# Mutations in a nanobody against DNA polymerase III subunit chi

The target is DNA polymerase III subunit chi from an unclassified Ferrovum.

Target sequence: MTRIDFYTHVKDQVLVAQKLIQKAWEQKKTIWVRTATQHQAETLDALLWQINPTSVIPHCLSNDPIANEVPIVIDCAGQTPWHHDCLVNLHPERFDYFARFQRLLEIVSIDEQDRQAARLRFQYYRDRGFEIYTHDLSRK

Starting nanobody, numbered sequentially along the chain: QVQLVESGGGLVQVGGSLRLSCVVSGSTSSGGYMGWYRQAPGKRREMVADITSSGRTPYAGSVKGRFTISRDNAKKTSYLQMNNVKPEDTGVYYCRLAGRGEYWGQGTQVTVSS

In silico complex, binder last:
């Protein structure tokens, strides 16, 4: 049954996603990233090329011809996923395929509309009996 | 077994040019990333350039505009054209194939002399 982790009060969703991707790559896990916008997807793609210069993490956008050949896929379209270790969600809507994944990582920004949308997703998961953990990143 | 063999390293004068080649052999098909990394003495290995099977070519900022990566999928070969080389380009250059797995070559020495 999918384990769900909420990361809340996130100032930079793309940076948090990158850190989660780095950890998953080190553990040899696949990641499917669901982004809210194409710009966000492209920003994360560009960041992954630069952030780990000793060994660039193999990744691509979901519409790239090599998408089946890399462990990290960044998707804005809501396409049906083909690997299911980890889902990282930056999108305000619930991902219809979330229950296929071993882990769901919900990244919730400080924006009030994003937080309101996240409360609806949290309630949906709770009402269905999923195991949910919350990590508040506002603490300094 | 997958094997990567680099060639084309050597001594080059500052401002000169050099072309590195990496041939992939074994049972793996084309895929993922074919890349070049380098390691100077006493430093960590760093990405120089990558090229995907679909033709995307990200470069390290320090080499952008001077180095060009290309690949020939039929020959399972990647090339790194190094132009206008600088002393800081000195190091061991490693070929990398990454995607479903990760494979490295043995490296080829490039030495930029002043």
């Amino acid at each position: 049954m999918t384990r769900i982790d909420f990361y809340t009060h996130v100032k930079d969703q793309v940076l948090v996603a990158q850190k989660l991707i780095q950890k998953a790559w080190e553990q040899k896990k696949t990641i499917w990233v669901r982004t809210a916008t194409q710009h966000q997807a492209e920003t994360l793609d560009a960041l992954l090329w630069q952030i780990n210069p000793t060994s660039v993490i193999p990744h691509c956008l979901s519409n790239d011809p090599i998408a089946n050949e890399v462990p990290i896929v960044i998707d804005c379209a809501g396409q049906t996923p083909w690997h299911h270790d980890c889902l990282v969600n930056l999108h305000p809507e619930r991902f219809d395929y979330f229950a296929r994944f071993q882990r769901l990582l919900e990244i919730v920004s400080i924006d009030e509309q994003d937080r309101q949308a996240a409360r609806l997703r949290f309630q949906y998961y709770r009402d269905r009996g999923f195991e949910i953990y919350t990590h508040d990143l506002s603490r300094k | 077994q997958v094997q990567l063999v680099e060639s084309g390293g050597g001594l080059v004068q500052v401002g000169g040019s050099l072309r590195l080649s990496c041939v992939v052999s074994g049972s793996t098909s084309s895929g993922g990333y074919m890349g070049w990394y380098r390691q100077a003495p006493g430093k960590r290995r760093e990405m120089v350039a990558d090229i995907t099977s679909s033709g995307r070519t990200p470069y390290a900022g320090s080499v952008k505009g001077r180095f060009t990566i290309s690949r020939d999928n039929a020959k399972k070969t990647s090339y790194l054209q190094m132009n206008n080389v600088k002393p800081e380009d000195t190091g061991v250059y490693y070929c990398r194939l990454a995607g479903r797995g990760e494979y490295w070559g043995q490296g080829t020495q490039v030495t930029v002399s002043s």

All structures and changes in binding described here come from computation, not from experiment.

## Round 1: G99T

G99T, in CDR3, is predicted to bind more weakly than the starting design, which remains the reference. The glycine lightly brushes target P58, E69 and P71, whereas the mutant cannot be placed reliably on the target. A branched side chain may not fit this close approach.

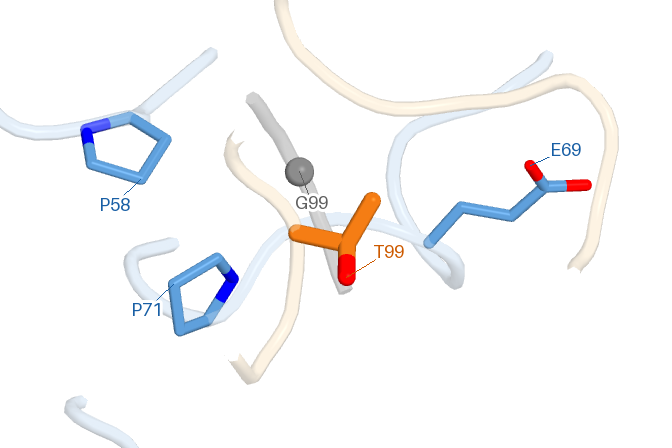
G99T near target P58, E69 and P71, with the old side chain in gray, the new in orange and target residues in blue. Each close-up shows one of several predicted models, with close polar atoms joined by dashes; some don't hold up in repeat predictions, and the text doesn't count them.

## Round 2: D50V

The CDR2 mutation D50V is predicted to be deleterious and is dropped. The aspartate rests against target W49. Valine might seem a natural partner for a tryptophan, yet no dependable model of the complex emerges, and the original contact does not explain why.

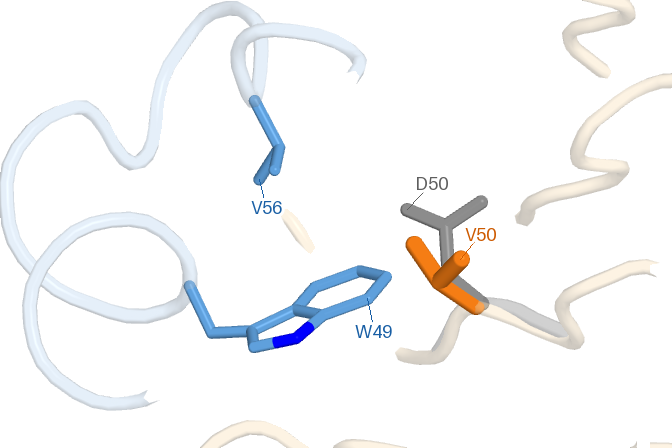
D50V, overlaid on the earlier design's pose, with target W49 and V56.

## Round 3: S30P and P58S

Combining S30P in CDR1 with P58S in CDR2 gives weaker predicted binding, so neither is kept. Binder S30 has no lasting contact, while binder P58 lies against target W49. The mutant's placement is uncertain, and either a stiffer CDR1 or reduced nonpolar contact with the tryptophan could be responsible.

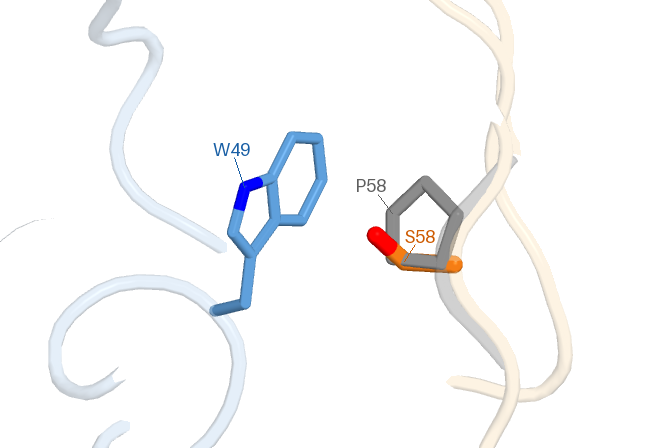
P58S, overlaid on the earlier design's pose, with target W49.

## Round 4: Y33P and S54T

Y33P in CDR1 and S54T in CDR2 are together predicted to be deleterious, and the reference stands. Binder Y33 contacts target W49, P58, H59 and I66, and hydrogen bonds to both the backbone and side chain of H59. Binder S54 touches target P65. The mutant has no reliable binding geometry; losing the ring is the likelier cause, though it is not tested alone.

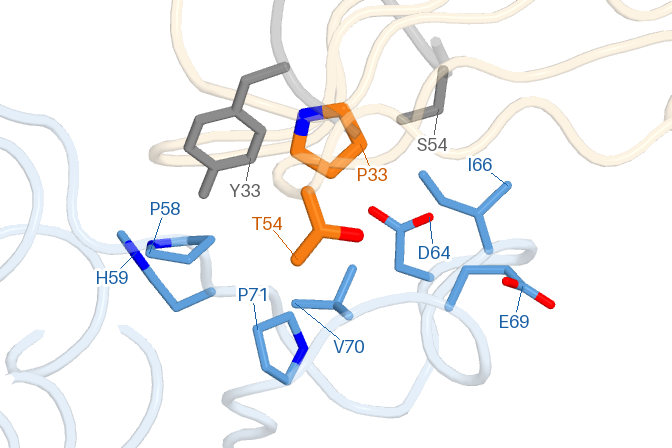
Y33P and S54T with target P58, H59, D64, I66, E69, V70 and P71.

## Round 5: Y33N and P58Q

The variant carrying Y33N and P58Q is predicted to bind more weakly and is set aside. Both original binder residues touch target W49, and with polar amides in their places the complex cannot be modelled with confidence. Asparagine can form hydrogen bonds but probably cannot replace the ring's broad surface, although the two effects are inseparable here.

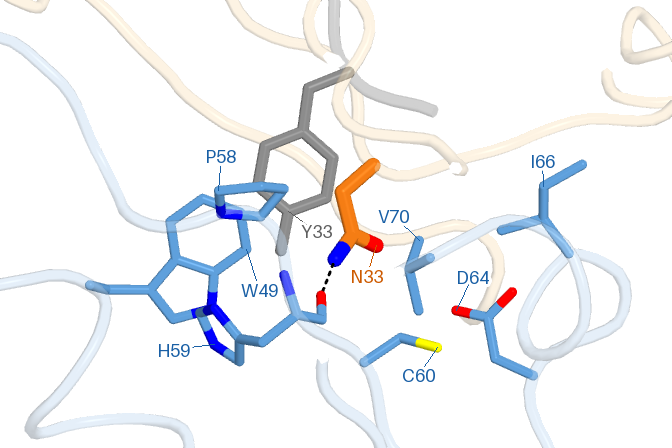
Y33N with target W49, P58, H59, C60, D64, I66 and V70.

## Round 6: S53P and G99L

S53P in CDR2, paired with G99L in CDR3, is predicted to be deleterious, and both are discarded. Binder S53 only grazes target I66 and E69, as G99 does target P58, E69 and P71. The mutant's position is unresolved. Crowding by leucine would agree with round 1, but proline could also distort CDR2.

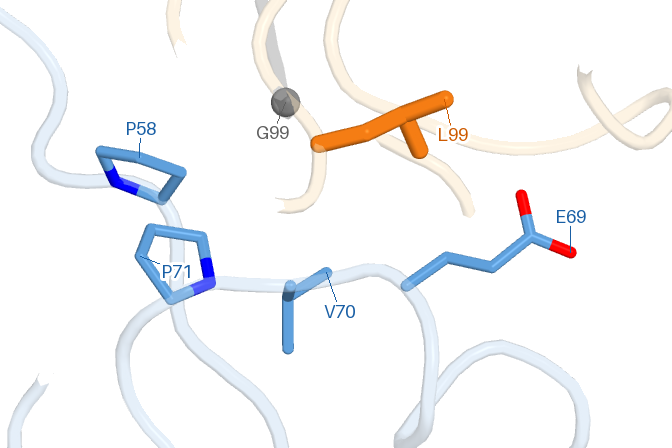
G99L with target P58, E69, V70 and P71.

## Round 7: P58K and R100I

With P58K in CDR2 and R100I in CDR3, the nanobody is predicted to bind much more tightly and becomes the reference. Binder K58 retains proline's contact with target W49 and adds a hydrogen bond to its backbone, as suits a long aliphatic chain ending in an amine. Binder I100 preserves arginine's backbone hydrogen bond and contact with target E69, and also reaches the nonpolar V70.

Elsewhere, binder D50 and A98 gain contacts with target V56 and P58, respectively, while binder E102 loses its hydrogen bond to target S55. Neither mutation can be credited alone.

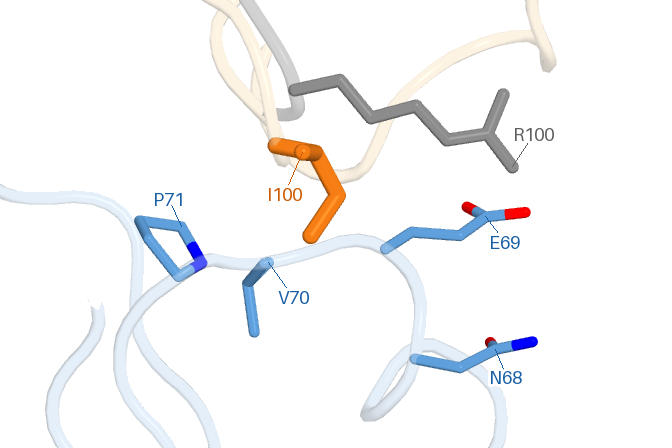
R100I with target N68, E69, V70 and P71.

## Round 8: R96F

R96F, in CDR3, is predicted to be strongly deleterious and is not retained. The arginine donates a hydrogen bond to the backbone of target V56, which a phenylalanine side chain cannot do. No trustworthy complex is obtained, suggesting that this polar link helps position the nanobody.

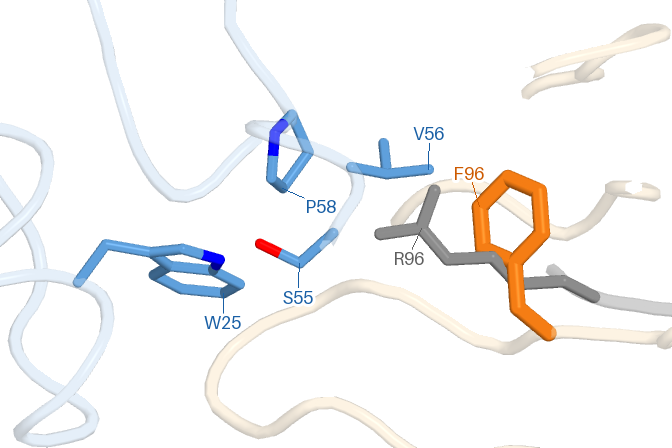
R96F with target W25, S55, V56 and P58.

## Round 9: G99A

Predicted binding is weaker with G99A, so glycine stays. Both residues skim target P58, E69, V70 and P71. Binder G31 gains a backbone hydrogen bond to target E69 and binder K58 meets target V56, while binder Y37 loses target S55. These shifts offer no clear explanation, but the results with threonine, leucine and alanine suggest that CDR3 needs glycine's small size or backbone freedom here.

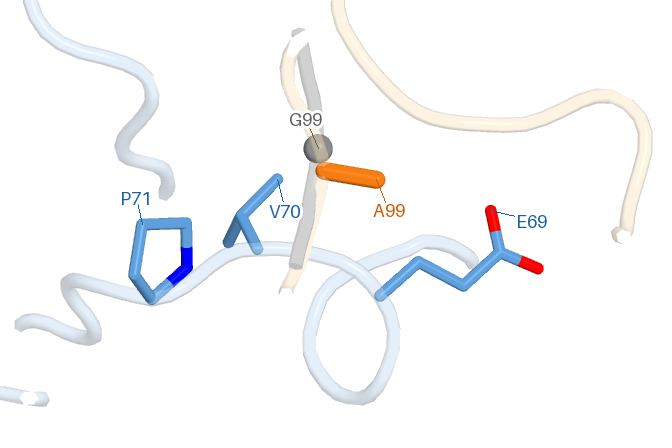
G99A with target E69, V70 and P71.

## Round 10: D50H and S53Y

The CDR2 pair D50H and S53Y is predicted to bind much more weakly, leaving the reference unchanged. Histidine keeps aspartate's contact with target V56, and tyrosine settles against target I66, which serine only brushed. Binder G31 gains a hydrogen bond to target E69, binder K58 reaches target P53, and binder Y37 loses target S55. The contacts hardly account for so large a penalty; added bulk or the lost negative charge may matter.

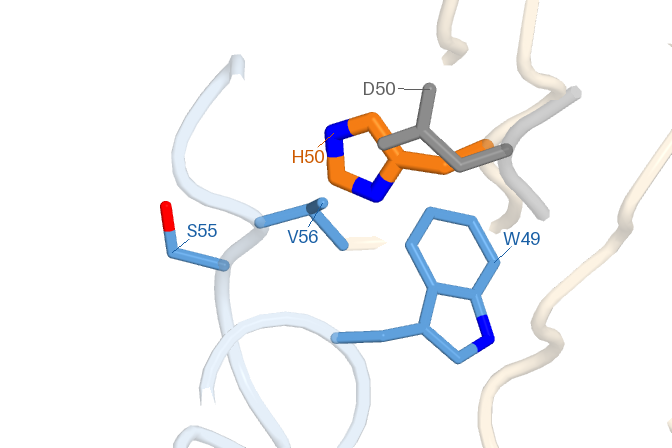
D50H with target W49, S55 and V56.

## Round 11: Y33F and A98I

Y33F in CDR1 with A98I in CDR3 is predicted to be deleterious, and the pair is dropped. Binder F33 still touches target W49, V56 and P58, but loses V70 and the hydrogen bonds to H59. Binder I98, like alanine, meets target P58. Despite new contacts from binder G31, S53 and K58, binder R96 loses its bond to target V56 and binder Y37 leaves target S55. This round alone cannot apportion the loss.

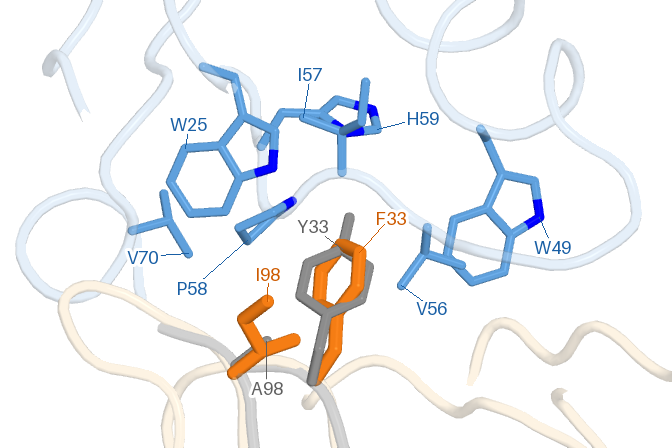
Y33F and A98I with target W25, W49, V56, I57, P58, H59 and V70.

## Round 12: I100V

I100V is predicted to be neutral, and the reference keeps isoleucine. The shorter valine makes only glancing contact with target E69 and P71, giving up the backbone hydrogen bond to E69 and the close fit against E69 and V70. Those interactions may therefore contribute little.

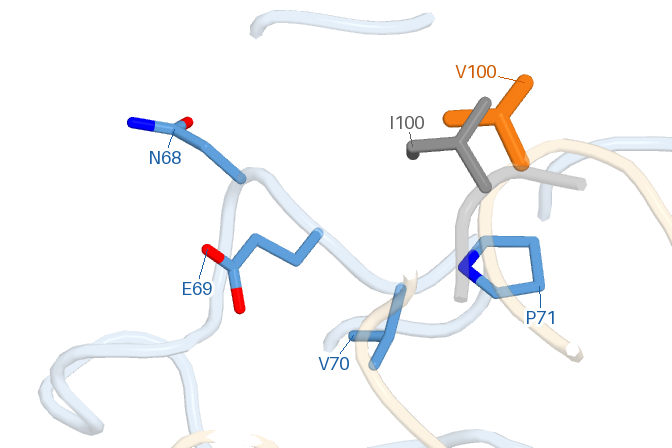
I100V with target N68, E69, V70 and P71.

## Round 13: Y33F

On its own, Y33F is predicted to bind more tightly and becomes the reference. The ring loses its hydrogen bonds to target H59 but nestles among W49, V56, P58, H59 and V70, so aromatic packing seems to matter more than the hydroxyl. Binder E102 regains its bond to target S55, while binder D50 leaves target V56 and binder K58 loses its bond to target W49.

This result points to A98I as the liability in round 11, perhaps because isoleucine is too large beside target P58.

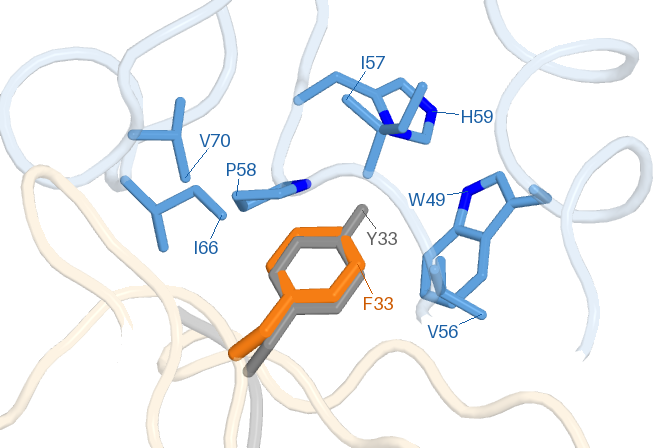
Y33F with target W49, V56, I57, P58, H59, I66 and V70.

## Round 14: F33Y and G101K

Restoring tyrosine by F33Y while adding G101K in CDR3 is predicted to be beneficial, and both are carried forward. Binder Y33 keeps the ring contacts and recovers its bond to the backbone of target H59. Position 101 has no persistent contact as either glycine or lysine. In the framework, binder E46 and M47 engage target T54, M47 through a backbone hydrogen bond, while binder Y37 releases target T54, S55 and V56.

This design differs from that of round 7 only by G101K, so the lysine appears to help indirectly, perhaps through loop shape or charge.

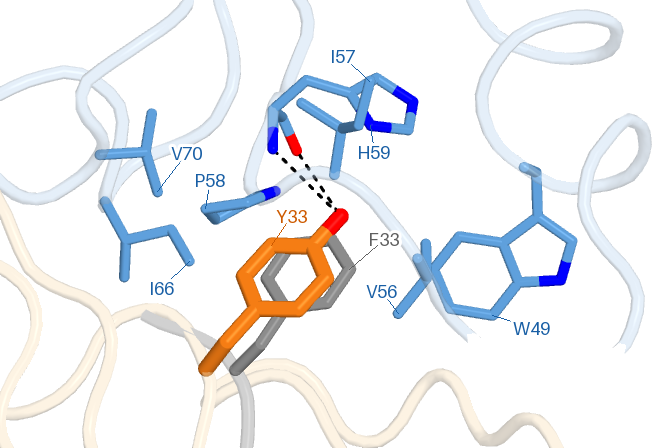
F33Y with target W49, V56, I57, P58, H59, I66 and V70.

## Round 15: D50Y and S53F

Together, D50Y and S53F are predicted to be strongly deleterious, and neither is adopted. Binder Y50 touches target V56, as aspartate does in the reference, and binder F53 extends serine's faint contact into packing with target P65 and I66. Binder G31, Y33 and K58 gain interactions, but Y33 loses target V70, and binder E46 and M47 lose, respectively, their contact and backbone bond with target T54. As in round 10, two rings in CDR2 may disturb the wider fit.

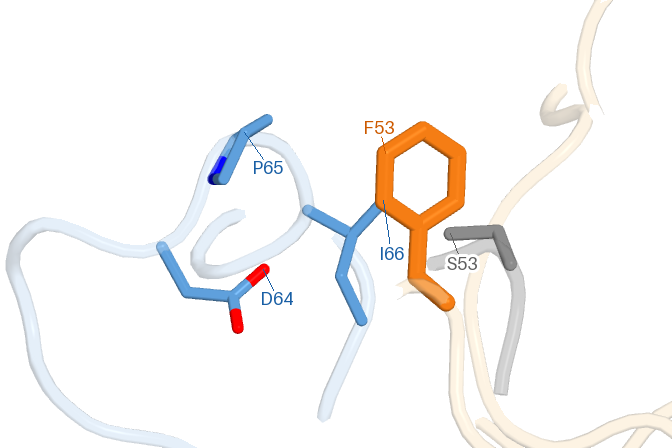
S53F with target D64, P65 and I66.

## Round 16: S54V

The S54V mutant is predicted to bind more weakly, so serine is retained. Serine just reaches target D64, whereas valine presses against P65 and I66. Binder Y37 regains target S55, but the ring of binder Y33 loses contact with target H59. Extra packing at this edge may come at the expense of the center.

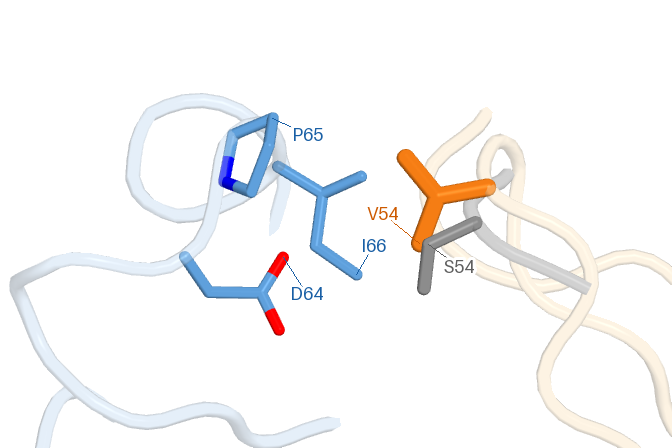
S54V with target D64, P65 and I66.

## Round 17: S30G

S30G, in CDR1, is predicted to be beneficial and joins the reference. Serine grazes target E69, and glycine makes no lasting contact. However, binder G32 gains a backbone hydrogen bond to target E69, binder Y33 bonds to the side chain of target H59, and binder Y37 touches target S55. A more flexible CDR1 may let neighboring residues settle better.

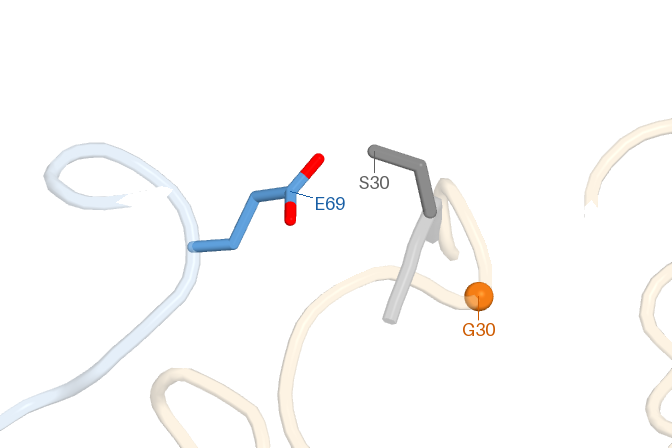
S30G with target E69.

## Round 18: R96K

With R96K, the nanobody is predicted to bind much more weakly, and arginine is kept. Lysine preserves the charge but loses the hydrogen bond to the backbone of target V56, which it scarcely reaches. Binder S29 and K58 gain interactions, while binder G32, Y33 and Y37 lose their links to target E69, V70 and S55, respectively. Taken with R96F, this suggests a need for arginine's reach and hydrogen-bonding geometry.

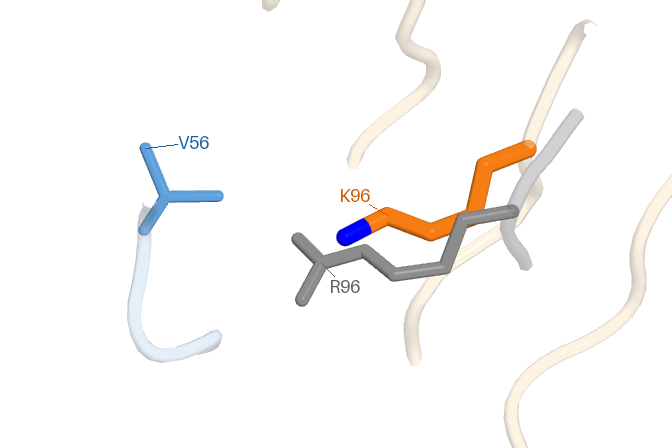
R96K with target V56.

## The final design and what the target favors

The best design is that of round 17, carrying S30G, P58K, R100I and G101K. It is predicted to bind much more tightly than the starting nanobody, with a confidently modelled interface.

Final sequence: QVQLVESGGGLVQVGGSLRLSCVVSGSTSGGGYMGWYRQAPGKRREMVADITSSGRTKYAGSVKGRFTISRDNAKKTSYLQMNNVKPEDTGVYYCRLAGIKEYWGQGTQVTVSS

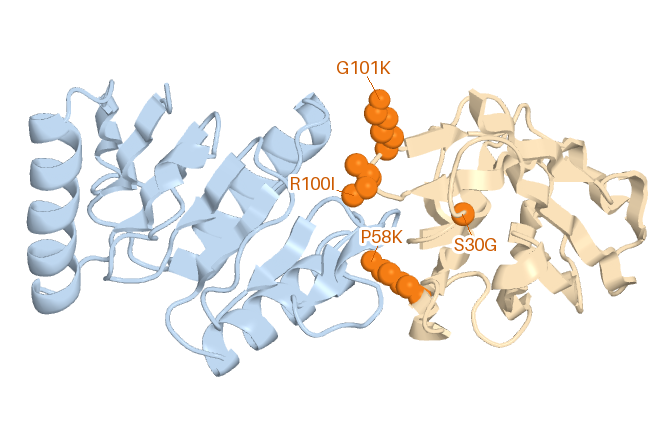
The final complex, with the target in pale blue, the binder in pale orange and side chains that differ from the start as orange spheres.

The predictions favor an aromatic ring at binder position 33, tyrosine or phenylalanine, against target W49, V56, P58, H59 and V70. They also favor long hydrogen-bond donors directed at the target's backbone: binder R96 to target V56, and binder K58 to target W49, N52 and S55. Around this center, binder R56 forms a salt bridge with target D45, and the backbones of binder M47 and G32 bond to target T54 and E69, although these positions are not varied. Isoleucine and valine serve about equally at binder position 100, and lysine at 101 appears helpful without a steady contact.

Elsewhere on the binder, the predictions favor small residues: glycine at 30 and 99, alanine at 98, serine at 54, and the original D50 and S53. They disfavor replacing R96, even with lysine, removing the ring at 33, or enlarging CDR2 side chains toward target P65 and I66, where added contact repeatedly accompanies weaker predicted binding.